GlpE is a bacterial thiosulfate sulfurtransferase of the rhodanese family. The site considered here combined a loop, the helix that follows it and neighbouring stretches of the surface, offering both exposed backbone for hydrogen bonds and nonpolar side chains for packing. The binder was a nanobody.

Target sequence: MSGFKRISPADAKVILEQGNAKVADIRDVMSFQAGHIRDAIRVDNDNLPEFMAAASKELPLLVCCYHGNSSQGAAQFFSEQGFSDVYSIDGGYEMWKMVAPDWCNR

Starting nanobody: EVQLLESGGGEVQPGGSLRLSCAASGFTLGDYDMSWYRQAPGKQREWVSEIFSTGLIFYAESVKGRFTISRDNAKNTLYLQMSSLRAEDTAVYYCAKIDEDAPPEDAIHWGQGTLVTVKP

Backbone model:
Amino acid sequence: MSGFKRISPADAKVILEQGNAKVADIRDVMSFQAGHIRDAIRVDNDNLPEFMAAASKELPLLVCCYHGNSSQGAAQFFSEQGFSDVYSIDGGYEMWKMVAPDWCNR
Amino acid sequence: EVQLLESGGGEVQPGGSLRLSCAASGFTLGDYDMSWYRQAPGKQREWVSEIFSTGLIFYAESVKGRFTISRDNAKNTLYLQMSSLRAEDTAVYYCAKIDEDAPPEDAIHWGQGTLVTVKP
């Protein structure tokens, strides 16, 4: 098992533009509502089982936190759950919103 | 000034249970994402479990169903309840604070570790 990879926001945007990737956002509700990566799903204890059941484990999964530090533990978890192509976004949403503002929802 | 002091390690037979504690000082534990890691002799340190400030919890597949991470914010203490212990769980267990505001090279603050030994 290869584990997760770290990825820049610019490179993650390229993956998202291909239309096959999912984004798991592990930030709090208010931060997510204030802004998040387009089509990101906020993951919490209540919806984690549904997220896992719905996501294709063969396709890329990007994990987003505030600045890219805590998302690495979450990415490791997902890689161990059978996701074959898991990334932690360096700089988190704070860097994403500066690099890829056209890929943000409020 | 951030300090993490692990305790509760010891020697246990297979199938046994231990509860690890991590007393935190210098910060409010509930405001941060907290993790347990472990390092067996001659191996790299590996992630075990994480509890986020939001209450989201993840486990490594190797410990899922056997270990439970929790925290007591009133005591500023992180816990790892370990059950159904196996020889491969023998390791030094480290508490870790993850600082989302720090640069990646400074993002993890480590405790000193507590040794868990599961006898054959």

Residues are numbered sequentially along each chain, without an antibody numbering scheme. All structures and binding effects described here were computed, and only experiments could confirm them.

In the starting model, the nanobody's CDR3 lay against the target loop running from His67 to Ser70, with Asp33 of CDR1 also reaching target Ser70. CDR2 met target Ile26, Asp28, Asp44 and Asn45, while binder Trp47, Phe58 and Glu61 lined the target helix between Gly73 and Gln81. This design was the first baseline, meaning the best design so far, from which each variant was made and against which it was judged.

The model suggested that histidine in place of Asp106 left affinity for the target lower than before. This CDR3 aspartate had made no lasting contact with GlpE, yet the variant could not be placed on the target reliably. The contacts did not explain the loss, and Asp106 stayed.

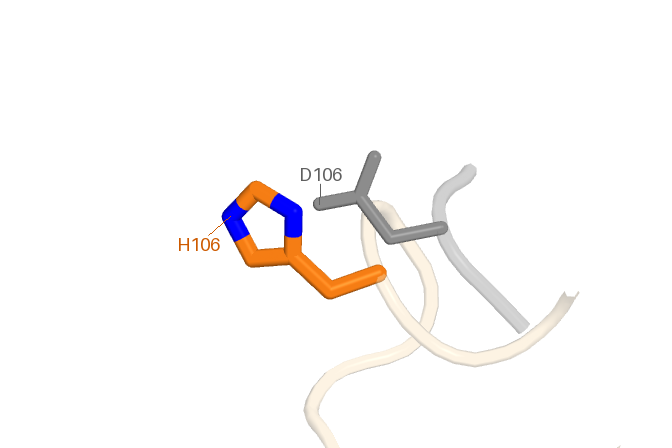
Histidine in place of Asp106, with the old side chain gray and the new one orange; target residues, blue in these close-ups, are too distant to appear here. These views use one predicted model apiece and draw its polar contacts as dashes; the discussion ignores those that don't recur across predictions.

For the variant with asparagine in place of Asp33 and aspartate in place of Glu100, binding was expected to be far weaker than the baseline's. Asp33 had hydrogen-bonded to target Ser70, and Glu100 to that serine and the target backbone from His67 to Ser70. No dependable binding arrangement emerged afterwards. Aspartate keeps glutamate's charge but is a carbon shorter, so it may have fallen short of the loop, although losing the charge at position 33 could also have mattered. Both edits were discarded.

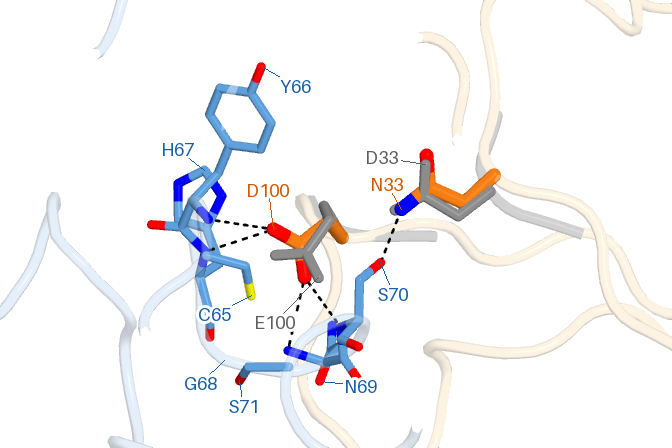
Aspartate in place of Glu100 and asparagine in place of Asp33, beside target Cys65 to Ser71.

Tyrosine in place of Asp101, together with aspartate in place of Pro103, tightened the binder's predicted hold. Asp101 had only grazed target His67, whereas the tyrosine packed against it. Position 103 had no consistent target contact before or after. An aromatic ring resting on histidine was a plausible source of the gain, but neither edit was tested alone. This variant became the baseline.

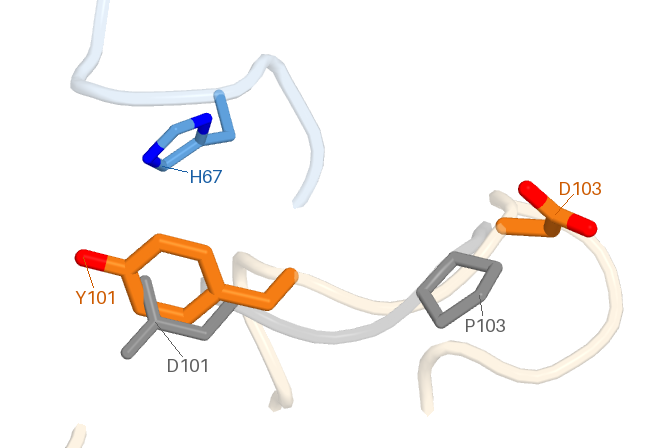
Tyrosine in place of Asp101 and aspartate in place of Pro103, with target His67.

With serine in place of Thr54, predicted binding weakened. The CDR2 threonine had packed against target Asp28, while serine merely brushed Asp28 and Ile26. Serine retains the hydroxyl and lacks the methyl group, which suggests that this small piece of packing was useful. Thr54 was kept.

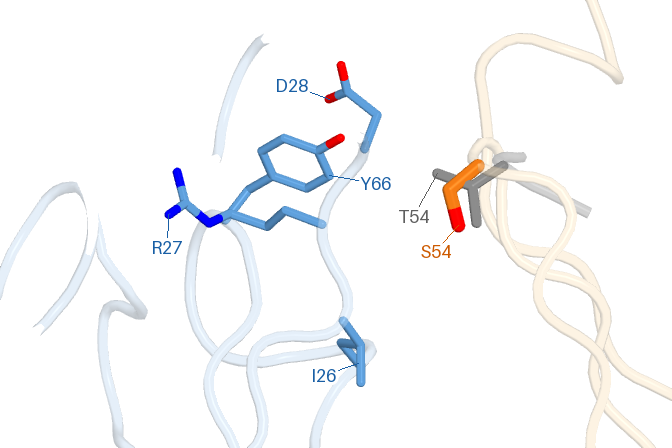
Serine in place of Thr54, near target Ile26, Arg27, Asp28 and Tyr66.

The model indicated that glutamine in place of Leu56, tryptophan in place of Ile57 and glutamine in place of Ile98 left affinity far lower. Leu56 had rested on target Ile26, Asp44 and Asn45, the backbone of Ile57 had bonded to target Asn45, and Ile98 had packed against target Asn69 and Ser70. The variant yielded no trustworthy complex and was dropped. Making two nonpolar packing residues polar may have been costly, but so may the bulk of tryptophan.

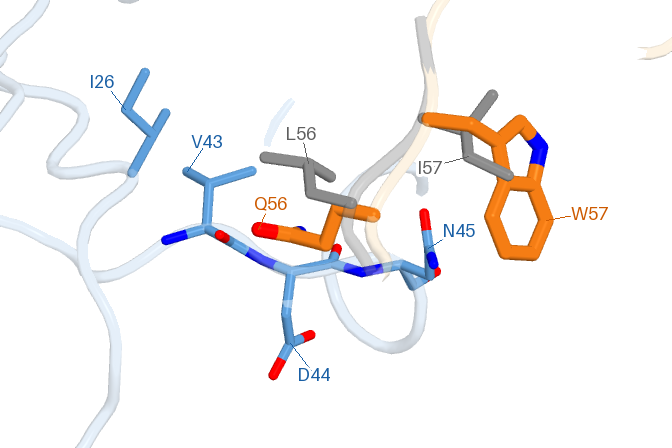
Glutamine in place of Leu56 and tryptophan in place of Ile57, overlaid on the earlier design's pose beside target Ile26, Val43, Asp44 and Asn45.

For the variant with valine in place of Leu56, glutamine in place of Tyr101 and tryptophan in place of Pro104, expected binding was much weaker than the baseline's. All three original residues had packed against the target: Leu56 around Ile26 and Asn45, Tyr101 on His67, and Pro104 on Arg6. The variant's position on GlpE was too uncertain to show new contacts or single out a cause, and the baseline stood.

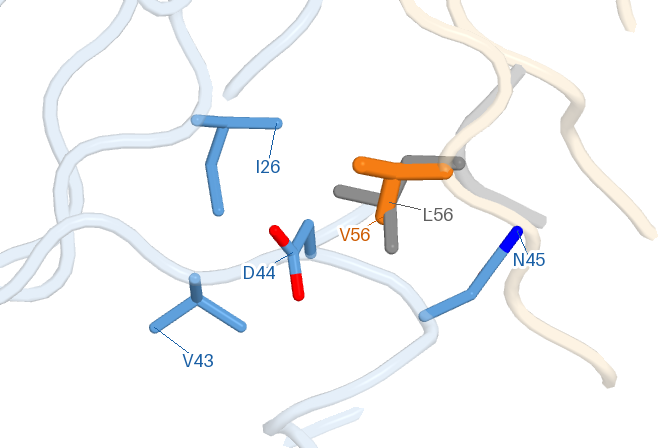
Valine in place of Leu56, with target Ile26, Val43, Asp44 and Asn45.

The next edit was asparagine in place of Glu100, and the modelled hold on the target became looser. Glutamate had packed along the target loop and bonded to its backbone from His67 to Ser70. Asparagine kept bonds to target Ser70 and, through its own backbone, Asn69, but lost the rest. A run of backbone NH groups can cradle a carboxylate, and a shorter, neutral amide probably suited this loop less well. The edit was not kept.

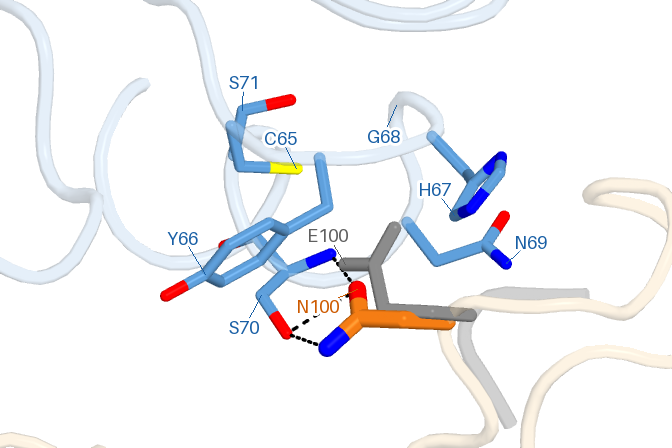
Asparagine in place of Glu100, against the target stretch from Cys65 to Ser71.

With methionine in place of Phe52 and asparagine again in place of Glu100, computed binding weakened. Phe52 had packed against target Ile26 and Ser70, while methionine reached only Ile26, and binder Glu50 now leaned on the serine. Asn100 contacted target Tyr66, His67 and Ser70 without rebuilding glutamate's bonds along the backbone. Since asparagine had already done poorly alone, the result showed only that methionine did not rescue it. Neither edit was retained.

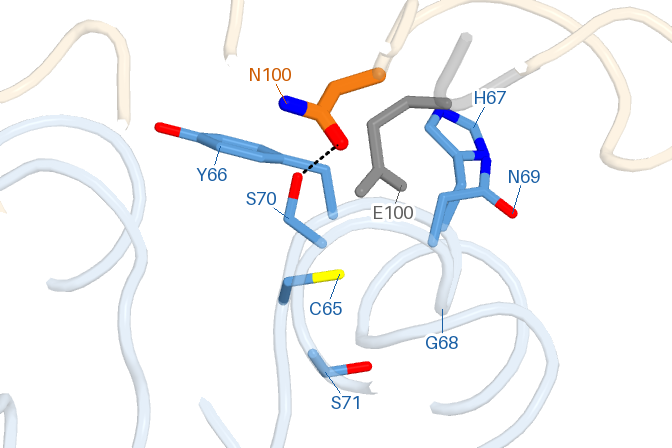
Asparagine in place of Glu100, with target residues including Tyr66, His67 and Ser70.

According to the model, tyrosine in place of Asp33 left affinity far lower than before. The aspartate had both packed against and hydrogen-bonded to target Ser70, and the variant had no reliable bound structure. A large ring may not have fitted where a short polar side chain met the loop. Asp33 remained.

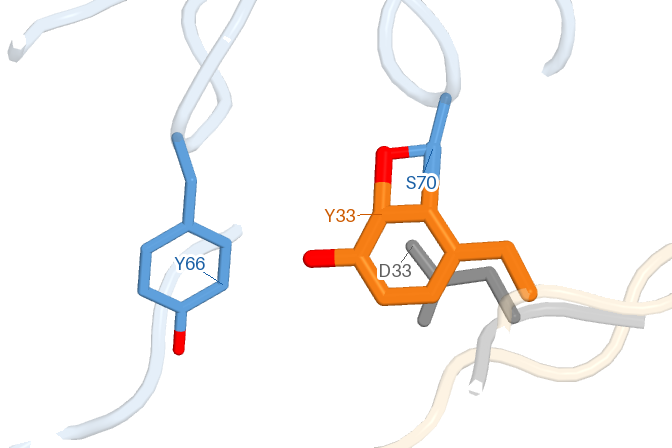
Tyrosine in place of Asp33, near target Tyr66 and Ser70.

For the variant with leucine in place of Glu50, binding was predicted to be far weaker than the baseline's. Glu50 had only skimmed target Ser70, Gly73 and Ala74, yet with leucine the model could not settle on a convincing complex. Such light contacts did not account for so large a loss. The glutamate, which was kept, may have helped organize the binder residues around it.

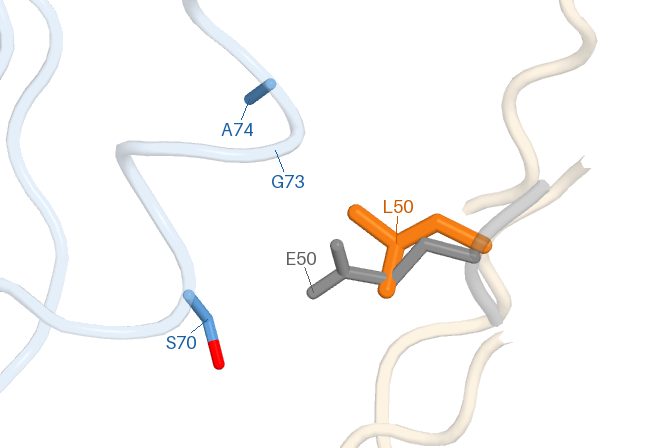
Leucine in place of Glu50, facing target Ser70, Gly73 and Ala74.

Glutamine in place of Gly55, paired with threonine in place of Glu100, made the predicted hold much looser. The backbone of Gly55 had bonded to target Asn45, and Glu100 had gripped the target loop. No credible placement was found for the variant, which was set aside. Glycine allows turns that other residues resist, and threonine lacks glutamate's reach and charge, so either edit could have been responsible.

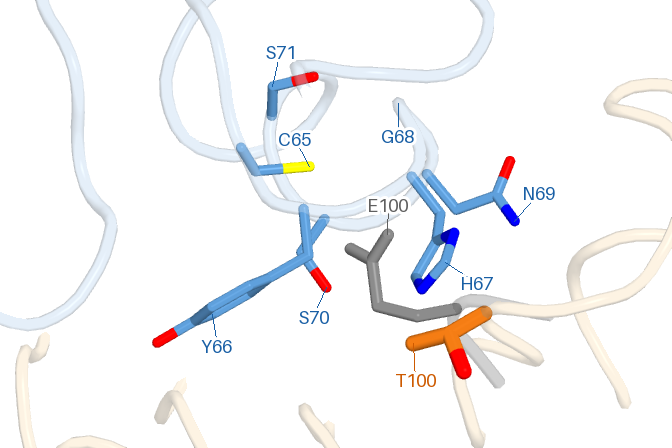
Threonine in place of Glu100, alongside target Cys65 to Ser71.

With leucine in place of Phe58, asparagine in place of Tyr101 and aspartate in place of Pro104, predicted binding improved. Leu58 preserved the packing against target Ala74 and Phe77 but no longer reached Leu48. Asn101 only grazed target His67, and Asp104 gave up proline's contact with target Arg6. These thinner contacts did not explain the gain, though a change in the shape of CDR3 was one possibility. All three edits entered the baseline, showing that a ring at position 101 was dispensable in this combination.

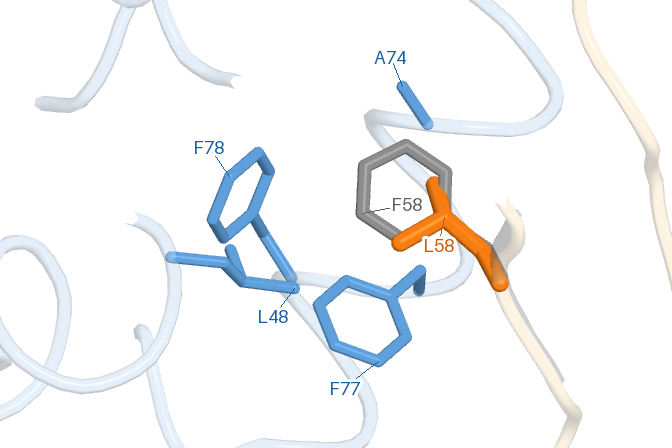
Leucine in place of Phe58, among target Leu48, Ala74, Phe77 and Phe78.

The model suggested that leucine in place of Ile98 left affinity far higher than before. Both isomers packed against target Asn69 and Ser70, and the differences appeared elsewhere. Binder Asp99 gained packing on target Tyr66 and a hydrogen bond to the backbone of His67, while binder Glu100 lost its bond to that backbone. Asp99 also gave up a bond from its own backbone to target Asn69. Farther away, binder Glu61 gained packing on target Glu80, and binder Leu56 lost its packing on target Ile26.

Leucine branches farther from the main chain than isoleucine, which may have let CDR3 settle more favorably. This variant became the baseline, and in it Asp99 supplied the carboxylate along the target loop, much as Glu100 had in early designs.

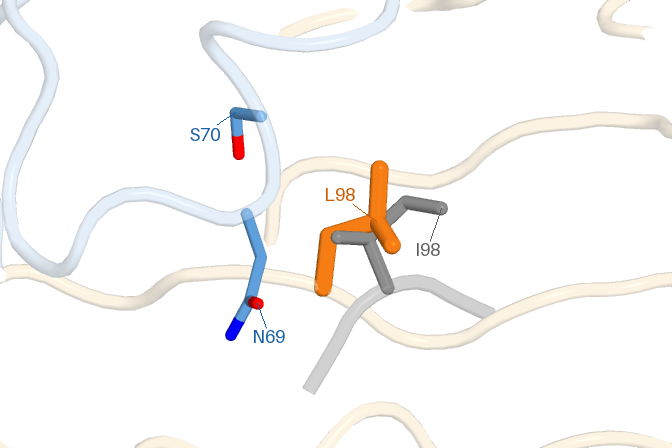
Leucine in place of Ile98, with target Asn69 and Ser70.

For the variant with isoleucine in place of Tyr59 and asparagine in place of Asp99, expected binding was weaker than the baseline's. Position 59 touched the target only lightly either way. Asp99 had packed along the target loop and bonded to the backbone of His67, Gly68 and Asn69, whereas Asn99 offered just its own backbone to Asn69. Binder Leu98 also lost target Asn69, and binder Asn101 lost target Ser31 and Tyr66, although binder Glu100 picked up that tyrosine. Asparagine is nearly the size of aspartate, so the missing carboxylate was a likely cause, but the paired edit prevented a firm assignment. Both were dropped.

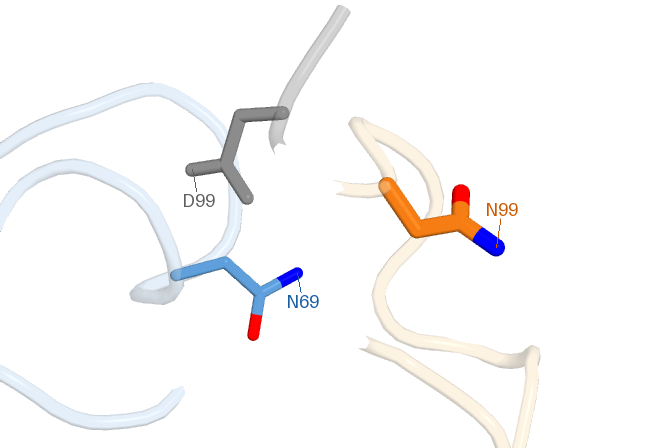
Asparagine in place of Asp99 near target Asn69, with the old binder overlaid on the new pose.

Serine in place of Thr54 came next with proline in place of Leu56, and the computed hold was far looser. Packing on target Asp28, Asp44 and Asn45 from these positions disappeared, and the nanobody sat differently on GlpE. Serine had already been unfavorable in an earlier baseline, and proline may also have distorted the CDR2 backbone that bonded to target Asn45. The baseline was unchanged.

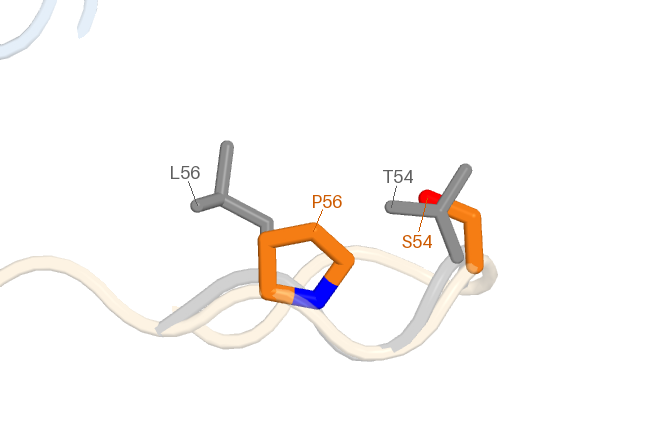
Proline in place of Leu56 and serine in place of Thr54, with the old binder overlaid on the new pose and no target residue near enough to draw.

With glutamine in place of Ala107, predicted binding held about steady. Both side chains made only glancing contact with target Asn69, and binder Asp99 lost a bond from its backbone to target Ser70. The position seemed to have room for a longer side chain without benefiting from it, and Ala107 stayed.

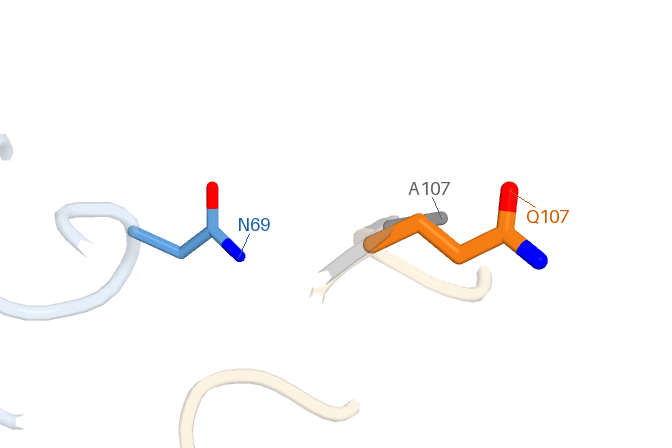
Glutamine in place of Ala107, beside target Asn69.

The best design overall was the variant that introduced Leu98. It carried leucine in place of both Phe58 and Ile98, asparagine in place of Asp101, and aspartate in place of both Pro103 and Pro104. It was predicted to bind far better than the starting nanobody, with a confidently modelled interface.

Final nanobody: EVQLLESGGGEVQPGGSLRLSCAASGFTLGDYDMSWYRQAPGKQREWVSEIFSTGLILYAESVKGRFTISRDNAKNTLYLQMSSLRAEDTAVYYCAKLDENADDEDAIHWGQGTLVTVKP

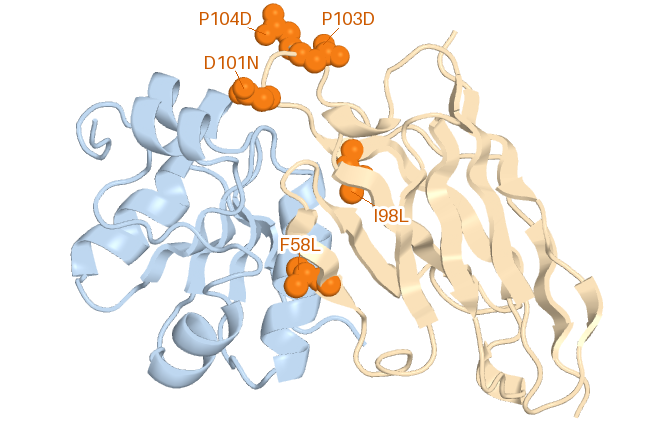
The whole final complex, with GlpE pale blue, the nanobody pale orange and side chains that differ from the start as orange spheres.

Against GlpE, the predictions favored a binder that presented a carboxylate to the backbone of the target loop from His67 to Ser70. Glu100 did this at first and Asp99 in the end, and every variant that neutralized or shortened the residue in that role fared worse. Nearby, the preferred binder had leucine at 98 against target Asn69 and Ser70, and a compact aspartate at 33. Its polar Asn101, Asp103 and Asp106 ended up around target Ser31, Tyr66 and His67, though the value of each of those contacts was not isolated.

The favored CDR2 kept Phe52 on target Ile26, Thr54 on target Asp28 and Leu56 on target Asp44 and Asn45, with the backbone of Gly55 and Ile57 bonded to that asparagine. Along the target helix, binder Trp47 and a hydrophobic residue at 58 covered Phe77, while binder Glu61 bonded to Glu80 and Gln81. The predictions argued against a bulky ring at binder position 33, trimming Thr54 to serine and, on the evidence of combined edits only, replacing Leu56. They also cautioned against assuming that lightly engaged residues were free to change, since leucine at 50 and histidine at 106 both lowered predicted binding.